# Shaping a nanobody against a HEPN domain protein

We begin with a nanobody of 121 residues whose place on its target, a bacterial HEPN domain-containing protein, cannot be predicted with confidence. Every structure and outcome we discuss comes from computation, and none from measurement.

Here is the starting binder: QVQLQESGGGLVQAGGSLRLSCTYSGQTSNIAAFGWFRQAPGKERETVATISVLFGWTQYADAVKGRFTISRDNAKDTVYLEMNSLKPEDTAVYYCASINYYSPPGEYDNWGQGTQVTVSS

And here is the target: MKEDDIRILIQYRMEQADTALADAKFLIDGQRSPQSIVNRSYYAMFYAALALLQCQTKTPSKHTGVISLFDTEFVLKGVFPKELSKNFHKAFELRQKSDYRVMKKISAEQALDTWRKAREFVVALKNHVPP

Backbone model:
Amino acid sequence: MKEDDIRILIQYRMEQADTALADAKFLIDGQRSPQSIVNRSYYAMFYAALALLQCQTKTPSKHTGVISLFDTEFVLKGVFPKELSKNFHKAFELRQKSDYRVMKKISAEQALDTWRKAREFVVALKNHVPP
Amino acid sequence: QVQLQESGGGLVQAGGSLRLSCTYSGQTSNIAAFGWFRQAPGKERETVATISVLFGWTQYADAVKGRFTISRDNAKDTVYLEMNSLKPEDTAVYYCASINYYSPPGEYDNWGQGTQVTVSS
Repeated sequence: MKEDDIRILIQYRMEQADTALADAKFLIDGQRSPQSIVNRSYYAMFYAALALLQCQTKTPSKHTGVISLFDTEFVLKGVFPKELSKNFHKAFELRQKSDYRVMKKISAEQALDTWRKAREFVVALKNHVPP
Repeated sequence: QVQLQESGGGLVQAGGSLRLSCTYSGQTSNIAAFGWFRQAPGKERETVATISVLFGWTQYADAVKGRFTISRDNAKDTVYLEMNSLKPEDTAVYYCASINYYSPPGEYDNWGQGTQVTVSS
């Protein structure tokens, strides 16, 4: 894949991250389901992480592959602080519990916190791939 | 705090070449990218070239594409700007800058004092 094609793909993934953040904000403003807000916030993080992995020509096919590679390729190597990994894992866990449902409902407060963490996550990753 | 120090500026004939260096030190573990910027008298400062720390991806202003090359030697904590085929319109003070991963995108946080490049006809 040519360098220009890779940059177009990365830009597309970052646009997907931005769209997911905006969707989550729309849901927050409309006082919609915390589960939906967490879902969109998680996908914002997912798309941003995928963008960076695709800079390394990695294309994991599973969510756990994206999260695992983000940790091993960036966090363990000191590129990002452990806090970003914790936030990514927490969002994934909250999304999983929402899908399995049952135990505890996600509170509006947890959903808002997840969205704020997702914004920080996306900003941090974007600064490593300037336009 | 990040400290940036430019060197290598000077006077050069049109068509000539020059290599700028920017050494960096201090709390550099949070830096996401470096850039070279320039400001000619009476003009706004403009981006010349940027390089991402993680991927080594480069971006260039249209006016310098194919003539300038940004690079980084992490072992020497130095960013370079190789300038070839210089033109009188490249005359400016050149600044090195860096952006931390947590900063607003495009808002470079740390700046050197600049080095003068003068290209004579």

Each variant is built on the best design so far, and every mutation is in the binder.

## The CDR2 and CDR1 loops

The variant with Leu54 to Tyr and Phe55 to Met, both in CDR2, has lower predicted affinity than the starting design. Neither design settles into a reliable pose, so contacts cannot tell us why. We keep the original residues.

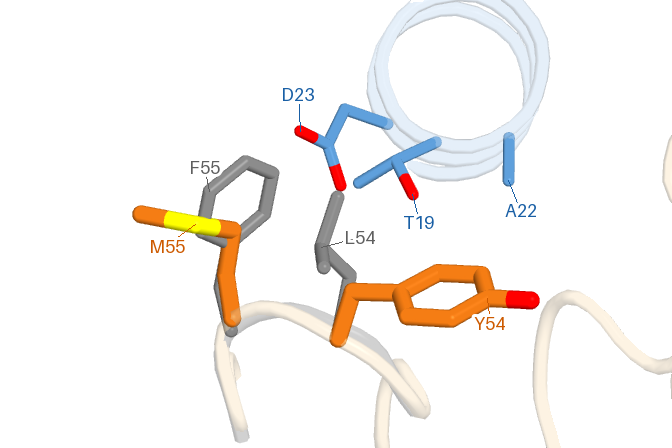
Leu54 to Tyr and Phe55 to Met, with the old binder laid onto the new pose, old side chains gray, new ones orange, and target Thr19, Ala22 and Asp23 blue. Each close-up shows one of several predicted models, with close polar atoms joined by dashes; only those that persist from model to model count as bonds in the text.

Adding Ser29 to Lys and Asn30 to Tyr, in CDR1, should make binding tighter, according to the prediction. A definite pose emerges, with Lys29 grazing target Gly78 and Tyr30 brushing target Gly78, Val79 and Pro81. An aromatic ring plausibly suits this largely nonpolar loop, though we cannot divide the credit. We carry both forward.

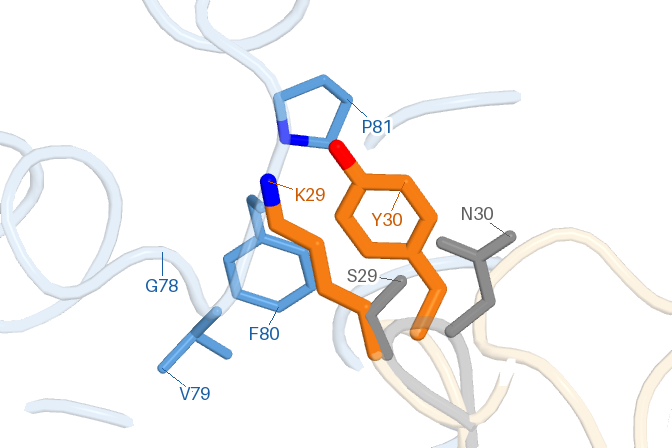
Ser29 to Lys and Asn30 to Tyr beside target Gly78, Val79, Phe80 and Pro81.

Taken together, Tyr30 to Lys in CDR1 and Ser52 to Gly in CDR2 appear to disfavor modelled binding. They remove the ring beside the target's Val79 loop and the serine that hydrogen-bonds to the backbone of target His128. The pose becomes uncertain, and either loss could be responsible.

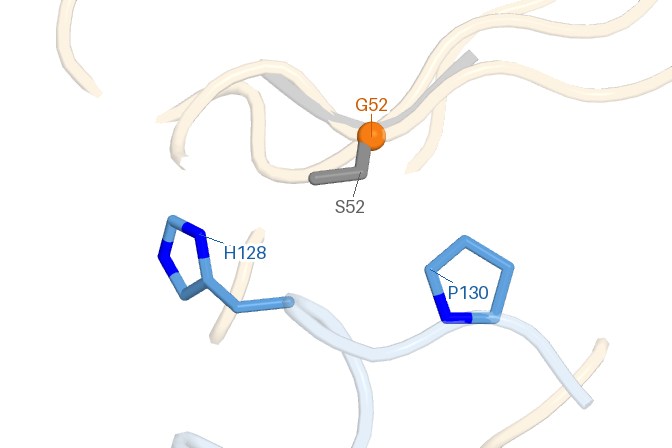
Ser52 to Gly near target His128 and Pro130.

The predicted affinity conferred by Leu54 to Ile in CDR2 and Ser103 to Thr in CDR3 trails that of the best design so far. Leu54 nestles against target Phe74, Val79 and His128, while Ser103 makes a backbone hydrogen bond to target Asn127. Both replacements branch close to the backbone, but without a dependable pose we cannot see how either fits.

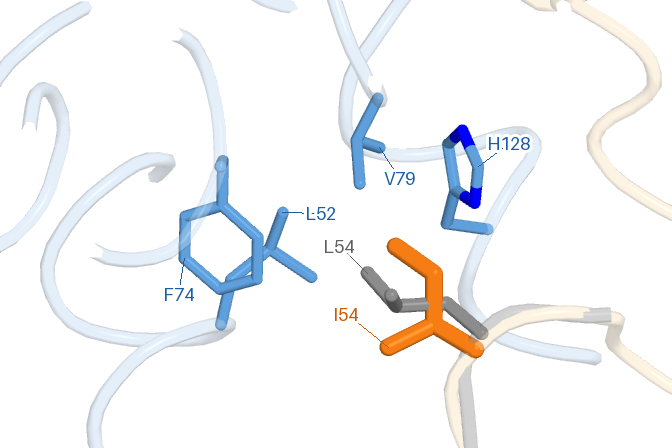
Leu54 to Ile among target Leu52, Phe74, Val79 and His128.

The variant with Tyr30 to Phe in CDR1 and Gly106 to Leu in CDR3 has lower predicted affinity. The old residues make only light contact, Tyr30 with the target's Val79 loop and Gly106 with target Asn127, yet the placement is now unreliable. The missing hydroxyl or the bulk replacing a flexible glycine might be the cause.

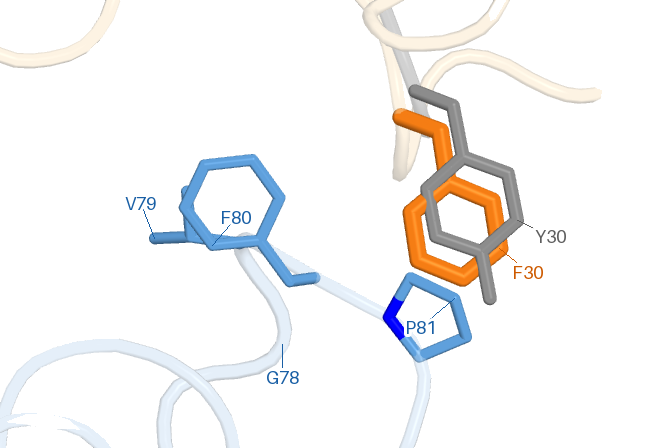
Tyr30 to Phe beside target Gly78, Val79, Phe80 and Pro81.

## Around target Phe80, Asn127 and His128

Introducing Ala33 to Val in CDR1 and Tyr101 to Phe in CDR3 is expected to make binding far weaker. Ala33 only skims target Asn127, whereas Tyr101 lies against target Phe80, Pro81 and Ala124 and makes a backbone hydrogen bond to Asn127. No clear pose survives. We might suspect the lost hydroxyl, but this pair does not isolate it.

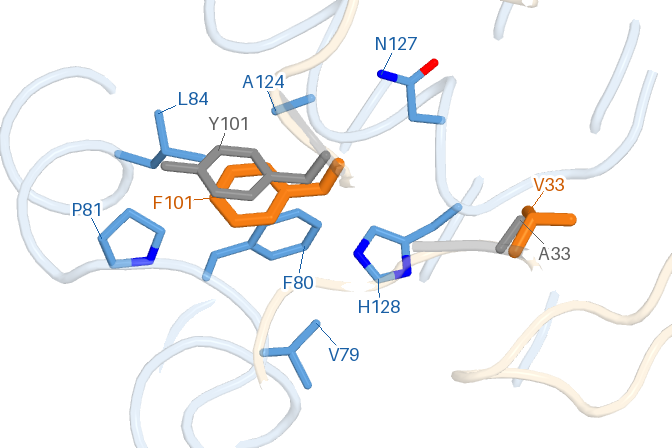
Tyr101 to Phe and Ala33 to Val near target Phe80, Pro81, Ala124 and Asn127.

Taken on its own, Leu54 to Val in CDR2 appears to disfavor predicted binding. Leucine reaches target Phe74, Val79 and His128, and with the shorter valine the pose is in doubt. We can infer that, in this design at least, the extra hydrophobic reach helps seat the binder.

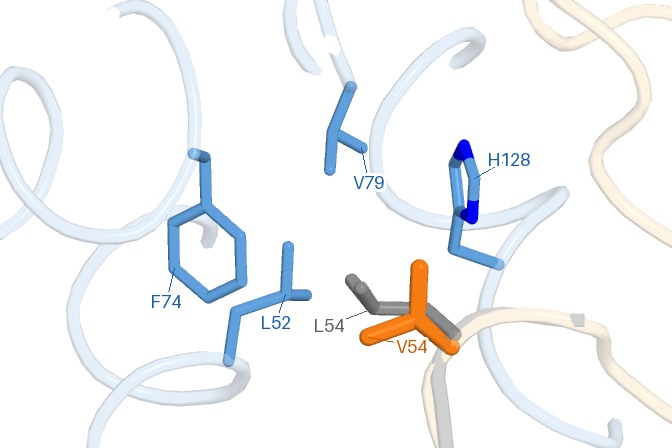
Leu54 to Val among target Leu52, Phe74, Val79 and His128.

The computed affinity conferred by Ile99 to Arg, in CDR3, exceeds that of the best design so far. Isoleucine hardly meets target Asn127, while arginine rests against it and hydrogen-bonds to both its side chain and its backbone. A long side chain with hydrogen-bond donors seems to suit this polar spot. Elsewhere, binder Tyr30 settles onto target Val79 and Phe80, and binder Tyr101 reaches target Leu84. We keep Arg99.

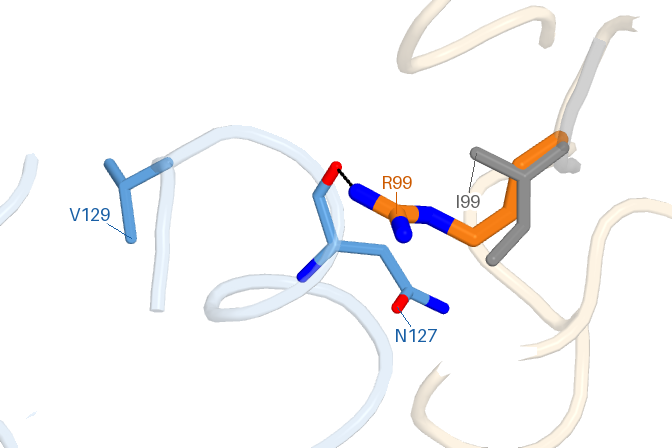
Ile99 to Arg beside target Asn127 and Val129.

## CDR2 and the helix bearing target Cys55

The variant with Phe55 to Asp in CDR2 and Tyr101 to Glu in CDR3 has lower predicted affinity. We lose two rings, Phe55 against target Leu52, Cys55 and Val129, and Tyr101 against the target's Phe80 patch. The binder adopts a different pose, with salt bridges from Asp55 to target Arg95 and from Glu101 to target Arg40. These apparently do not repay the lost hydrophobic packing.

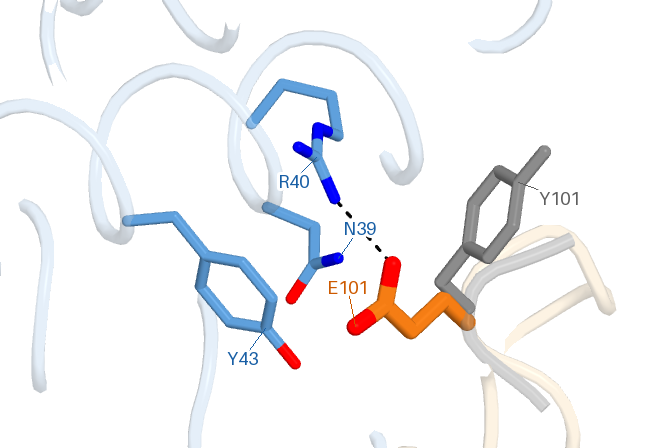
Tyr101 to Glu near target Asn39, Arg40 and Tyr43, with the old binder laid onto the new pose.

Adding Ala33 to Asp in CDR1 and Phe55 to Leu in CDR2 should leave predicted binding about the same. Leu55 retains only target Cys55, and Asp33 finds no lasting partner. Binder Ser52 loses its hydrogen bond, but new packing, including binder Leu54 against target Leu52, may compensate. We adopt neither mutation.

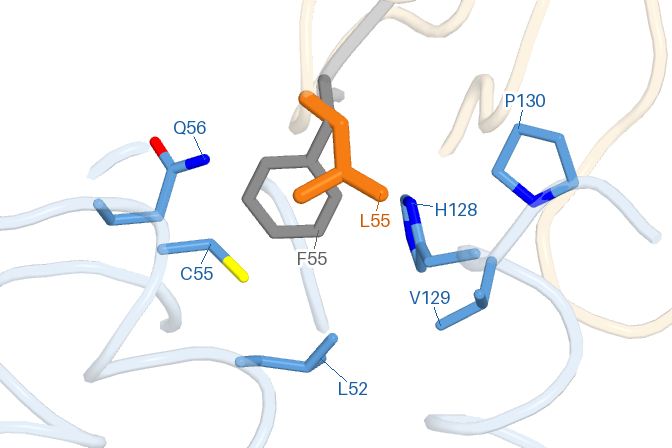
Phe55 to Leu near target Leu52, Cys55, Gln56 and Val129.

As a pair, Phe55 to Asn and Gln59 to Tyr, in CDR2, appear to disfavor modelled binding strongly. A small polar amide replaces the ring on the target's Cys55 patch, and a bulky ring replaces the glutamine against target Pro130. Either could explain why the binder can no longer be placed reliably.

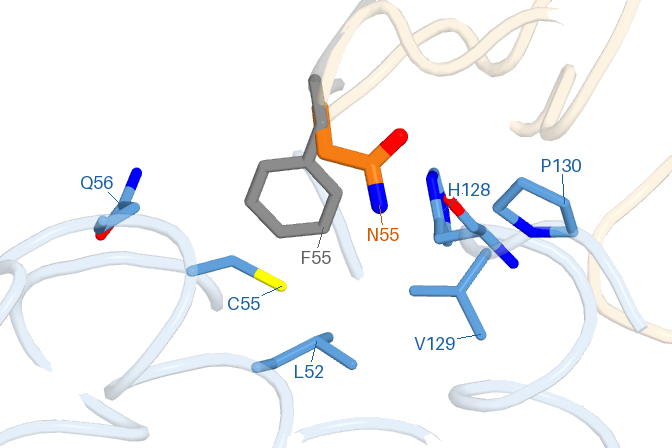
Phe55 to Asn near target Leu52, Cys55 and Val129, with the variant laid onto the earlier design's pose.

## The three loops around target Asn127

The predicted affinity conferred by Tyr30 to Ser in CDR1 and Arg99 to Ile in CDR3 falls below that of the best design so far. Serine gives up the ring's hold on target Val79, Phe80 and Pro81. Isoleucine still leans on target Asn127, but its side chain cannot hydrogen-bond. Both losses probably contribute.

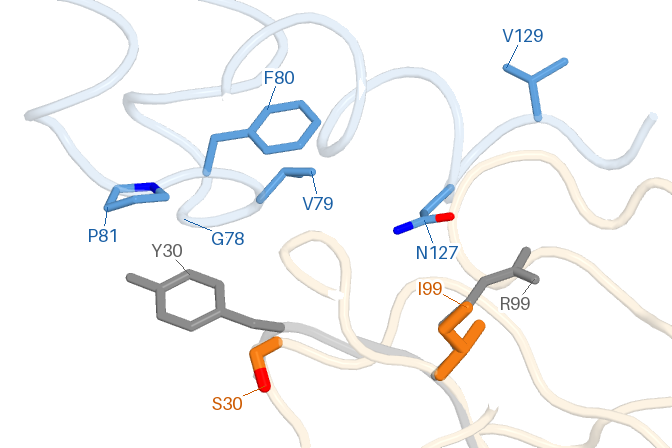
Tyr30 to Ser and Arg99 to Ile with target Val79, Phe80, Pro81 and Asn127.

The variant with Ala33 to Val in CDR1 and Ser103 to Thr in CDR3 has higher predicted affinity. Local contacts do not explain it: Val33 still skims target Asn127, and Thr103 keeps the backbone hydrogen bond. Farther away, binder Phe55 trades target Leu52 and Val129 for Gln56 and Phe74. Each mutation appears earlier in a losing pair, so partners or background seem to matter. Both go forward.

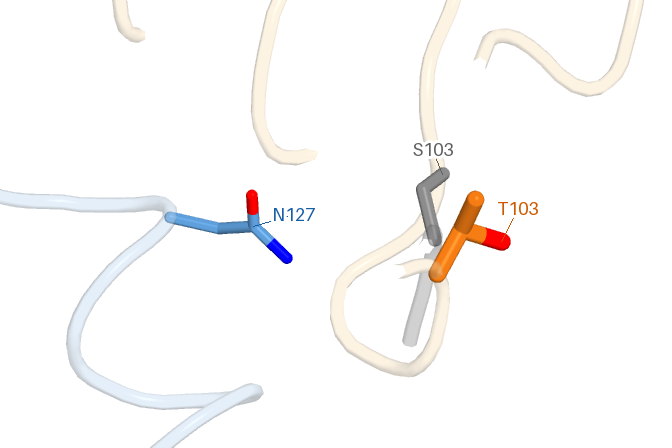
Ser103 to Thr beside target Asn127.

Adding Leu54 to Val in CDR2 and Asn100 to Arg in CDR3 is expected to tighten binding. Val54 keeps target Val79 and His128 but gives up Phe74, and Arg100, like the asparagine, only brushes target Asn127. Binder Trp57 gains packing against target Cys55 and a hydrogen bond to the target's His128 backbone. Since Val54 alone is unfavorable earlier, Arg100 or the intervening mutations may make the difference. We keep both.

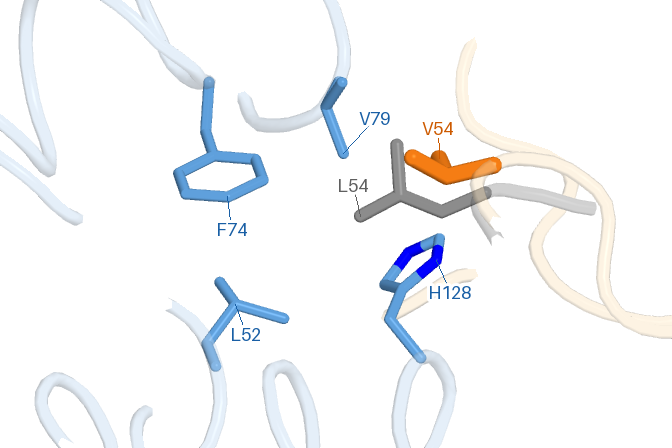
Leu54 to Val with target Leu52, Phe74, Val79 and His128.

Together, Val33 to Ser in CDR1 and Arg99 to Leu in CDR3 appear to weaken predicted binding greatly. Ser33 stays in faint contact with target Asn127, and Leu99 lies against it without arginine's hydrogen bond. Binder Trp57 also loses its bond to target His128. This fits a preference for a donor at position 99, although the serine may share the blame.

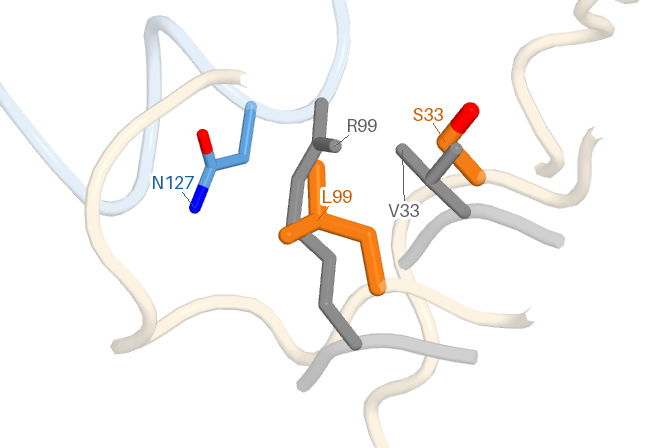
Arg99 to Leu and Val33 to Ser around target Asn127.

The computed affinity conferred by Ser52 to Gly in CDR2 and Thr103 to Val in CDR3 surpasses that of the best design so far. By now Ser52 has no hydrogen bond to lose and merely grazes target Asn127, which may be why a glycine with no steady contact is tolerated. Val103 preserves the backbone bond to Asn127, which needs no hydroxyl, and binder Phe55 regains target Leu52. Both mutations stay.

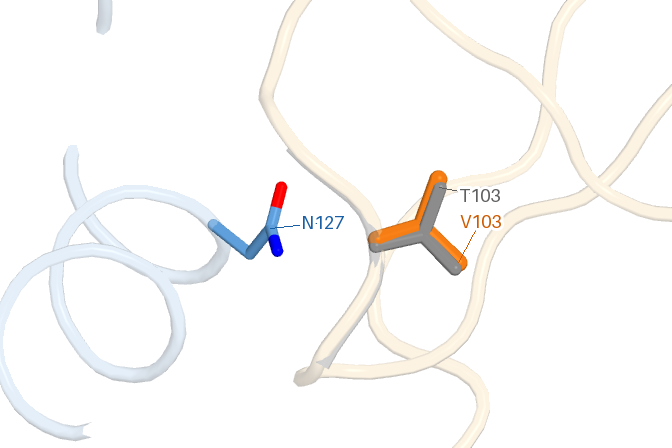
Thr103 to Val beside target Asn127.

## Toward target Val123 and the Val79 loop

The variant with Gly52 to Ser in CDR2 and Tyr102 to Thr in CDR3 has far lower predicted affinity. The restored serine just reaches target His128, while threonine loses tyrosine's light contacts with target Val123 and Asn127. Such small changes do not explain so large a drop. Perhaps the ring supports the shape of CDR3.

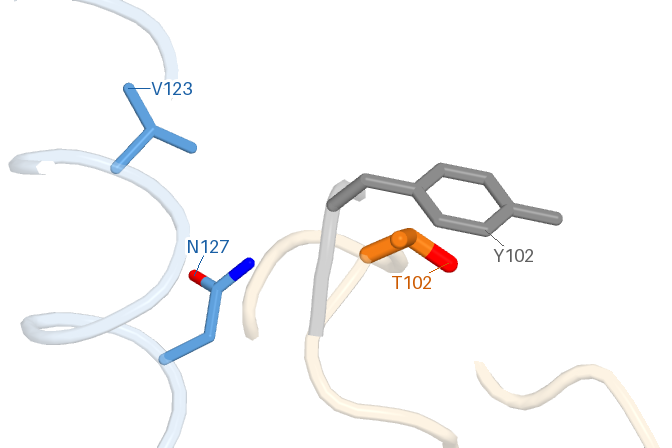
Tyr102 to Thr near target Val123 and Asn127.

Introducing Tyr30 to Gln and Val33 to Thr, both in CDR1, should make modelled binding much weaker. Glutamine abandons the ring's packing along target Gly78 through Pro81. Thr33 gains a hydrogen bond to the backbone of target Asn127, but binder Arg99 loses its own bond to that residue. The new bond seems a poor trade.

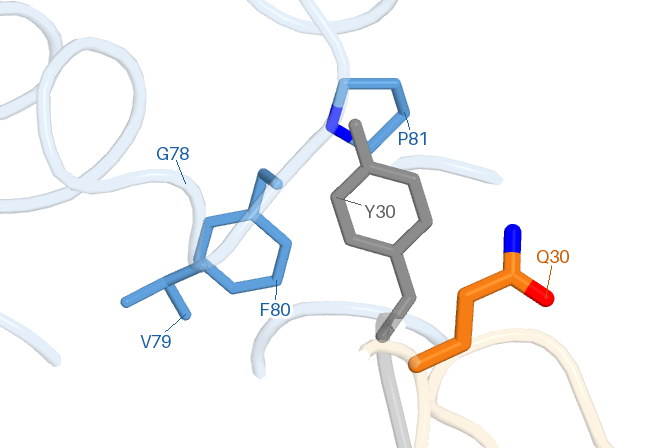
Tyr30 to Gln beside target Gly78, Val79, Phe80 and Pro81.

## The whole interface

Our best design overall is the one that gains Gly52 and Val103, on top of Lys29, Tyr30, Val33, Val54, Arg99 and Arg100. It is predicted to bind far better than the start, with a confidently modelled interface.

Here is its sequence: QVQLQESGGGLVQAGGSLRLSCTYSGQTKYIAVFGWFRQAPGKERETVATIGVVFGWTQYADAVKGRFTISRDNAKDTVYLEMNSLKPEDTAVYYCASRRYYVPPGEYDNWGQGTQVTVSS

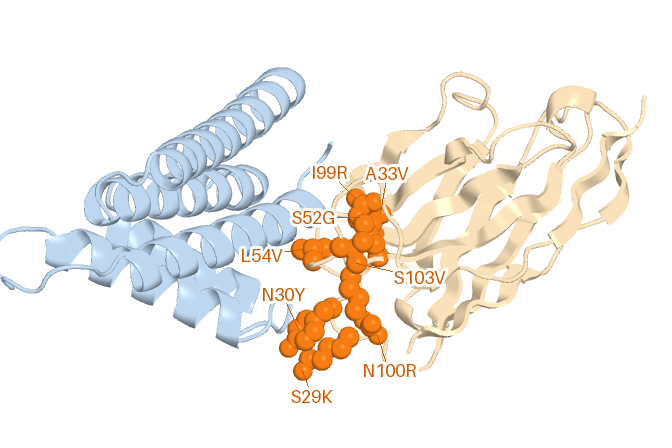
The final complex, with the target pale blue, the binder pale orange and side chains that differ from the start as orange spheres.

So what does this target want? The predictions favor three aromatic side chains on largely nonpolar patches. Binder Tyr30 covers target Gly78 through Pro81. Binder Tyr101 meets target Phe80, Pro81, Leu84 and Ala124. Binder Phe55 rests on target Leu52, Cys55, Gln56 and Phe74, though leucine is tolerated in one pairing.

They also favor hydrogen bonds to target Asn127, from the side chain of binder Arg99 and through backbone contacts at binder positions 101 and 103. Arg99 is the only gain shown by a mutation made alone. Around this core, an aliphatic residue at binder position 54 covers target Val79 and His128, with the better size apparently depending on context. Binder Ala32, Trp57, Gln59 and Pro105 add packing along the target's C-terminal stretch.

The predictions argue against replacing Tyr30, Tyr101 or Tyr102, putting small polar or acidic residues at position 55, or making position 99 purely hydrophobic. Most of those warnings come from paired mutations, so we should read them as tendencies.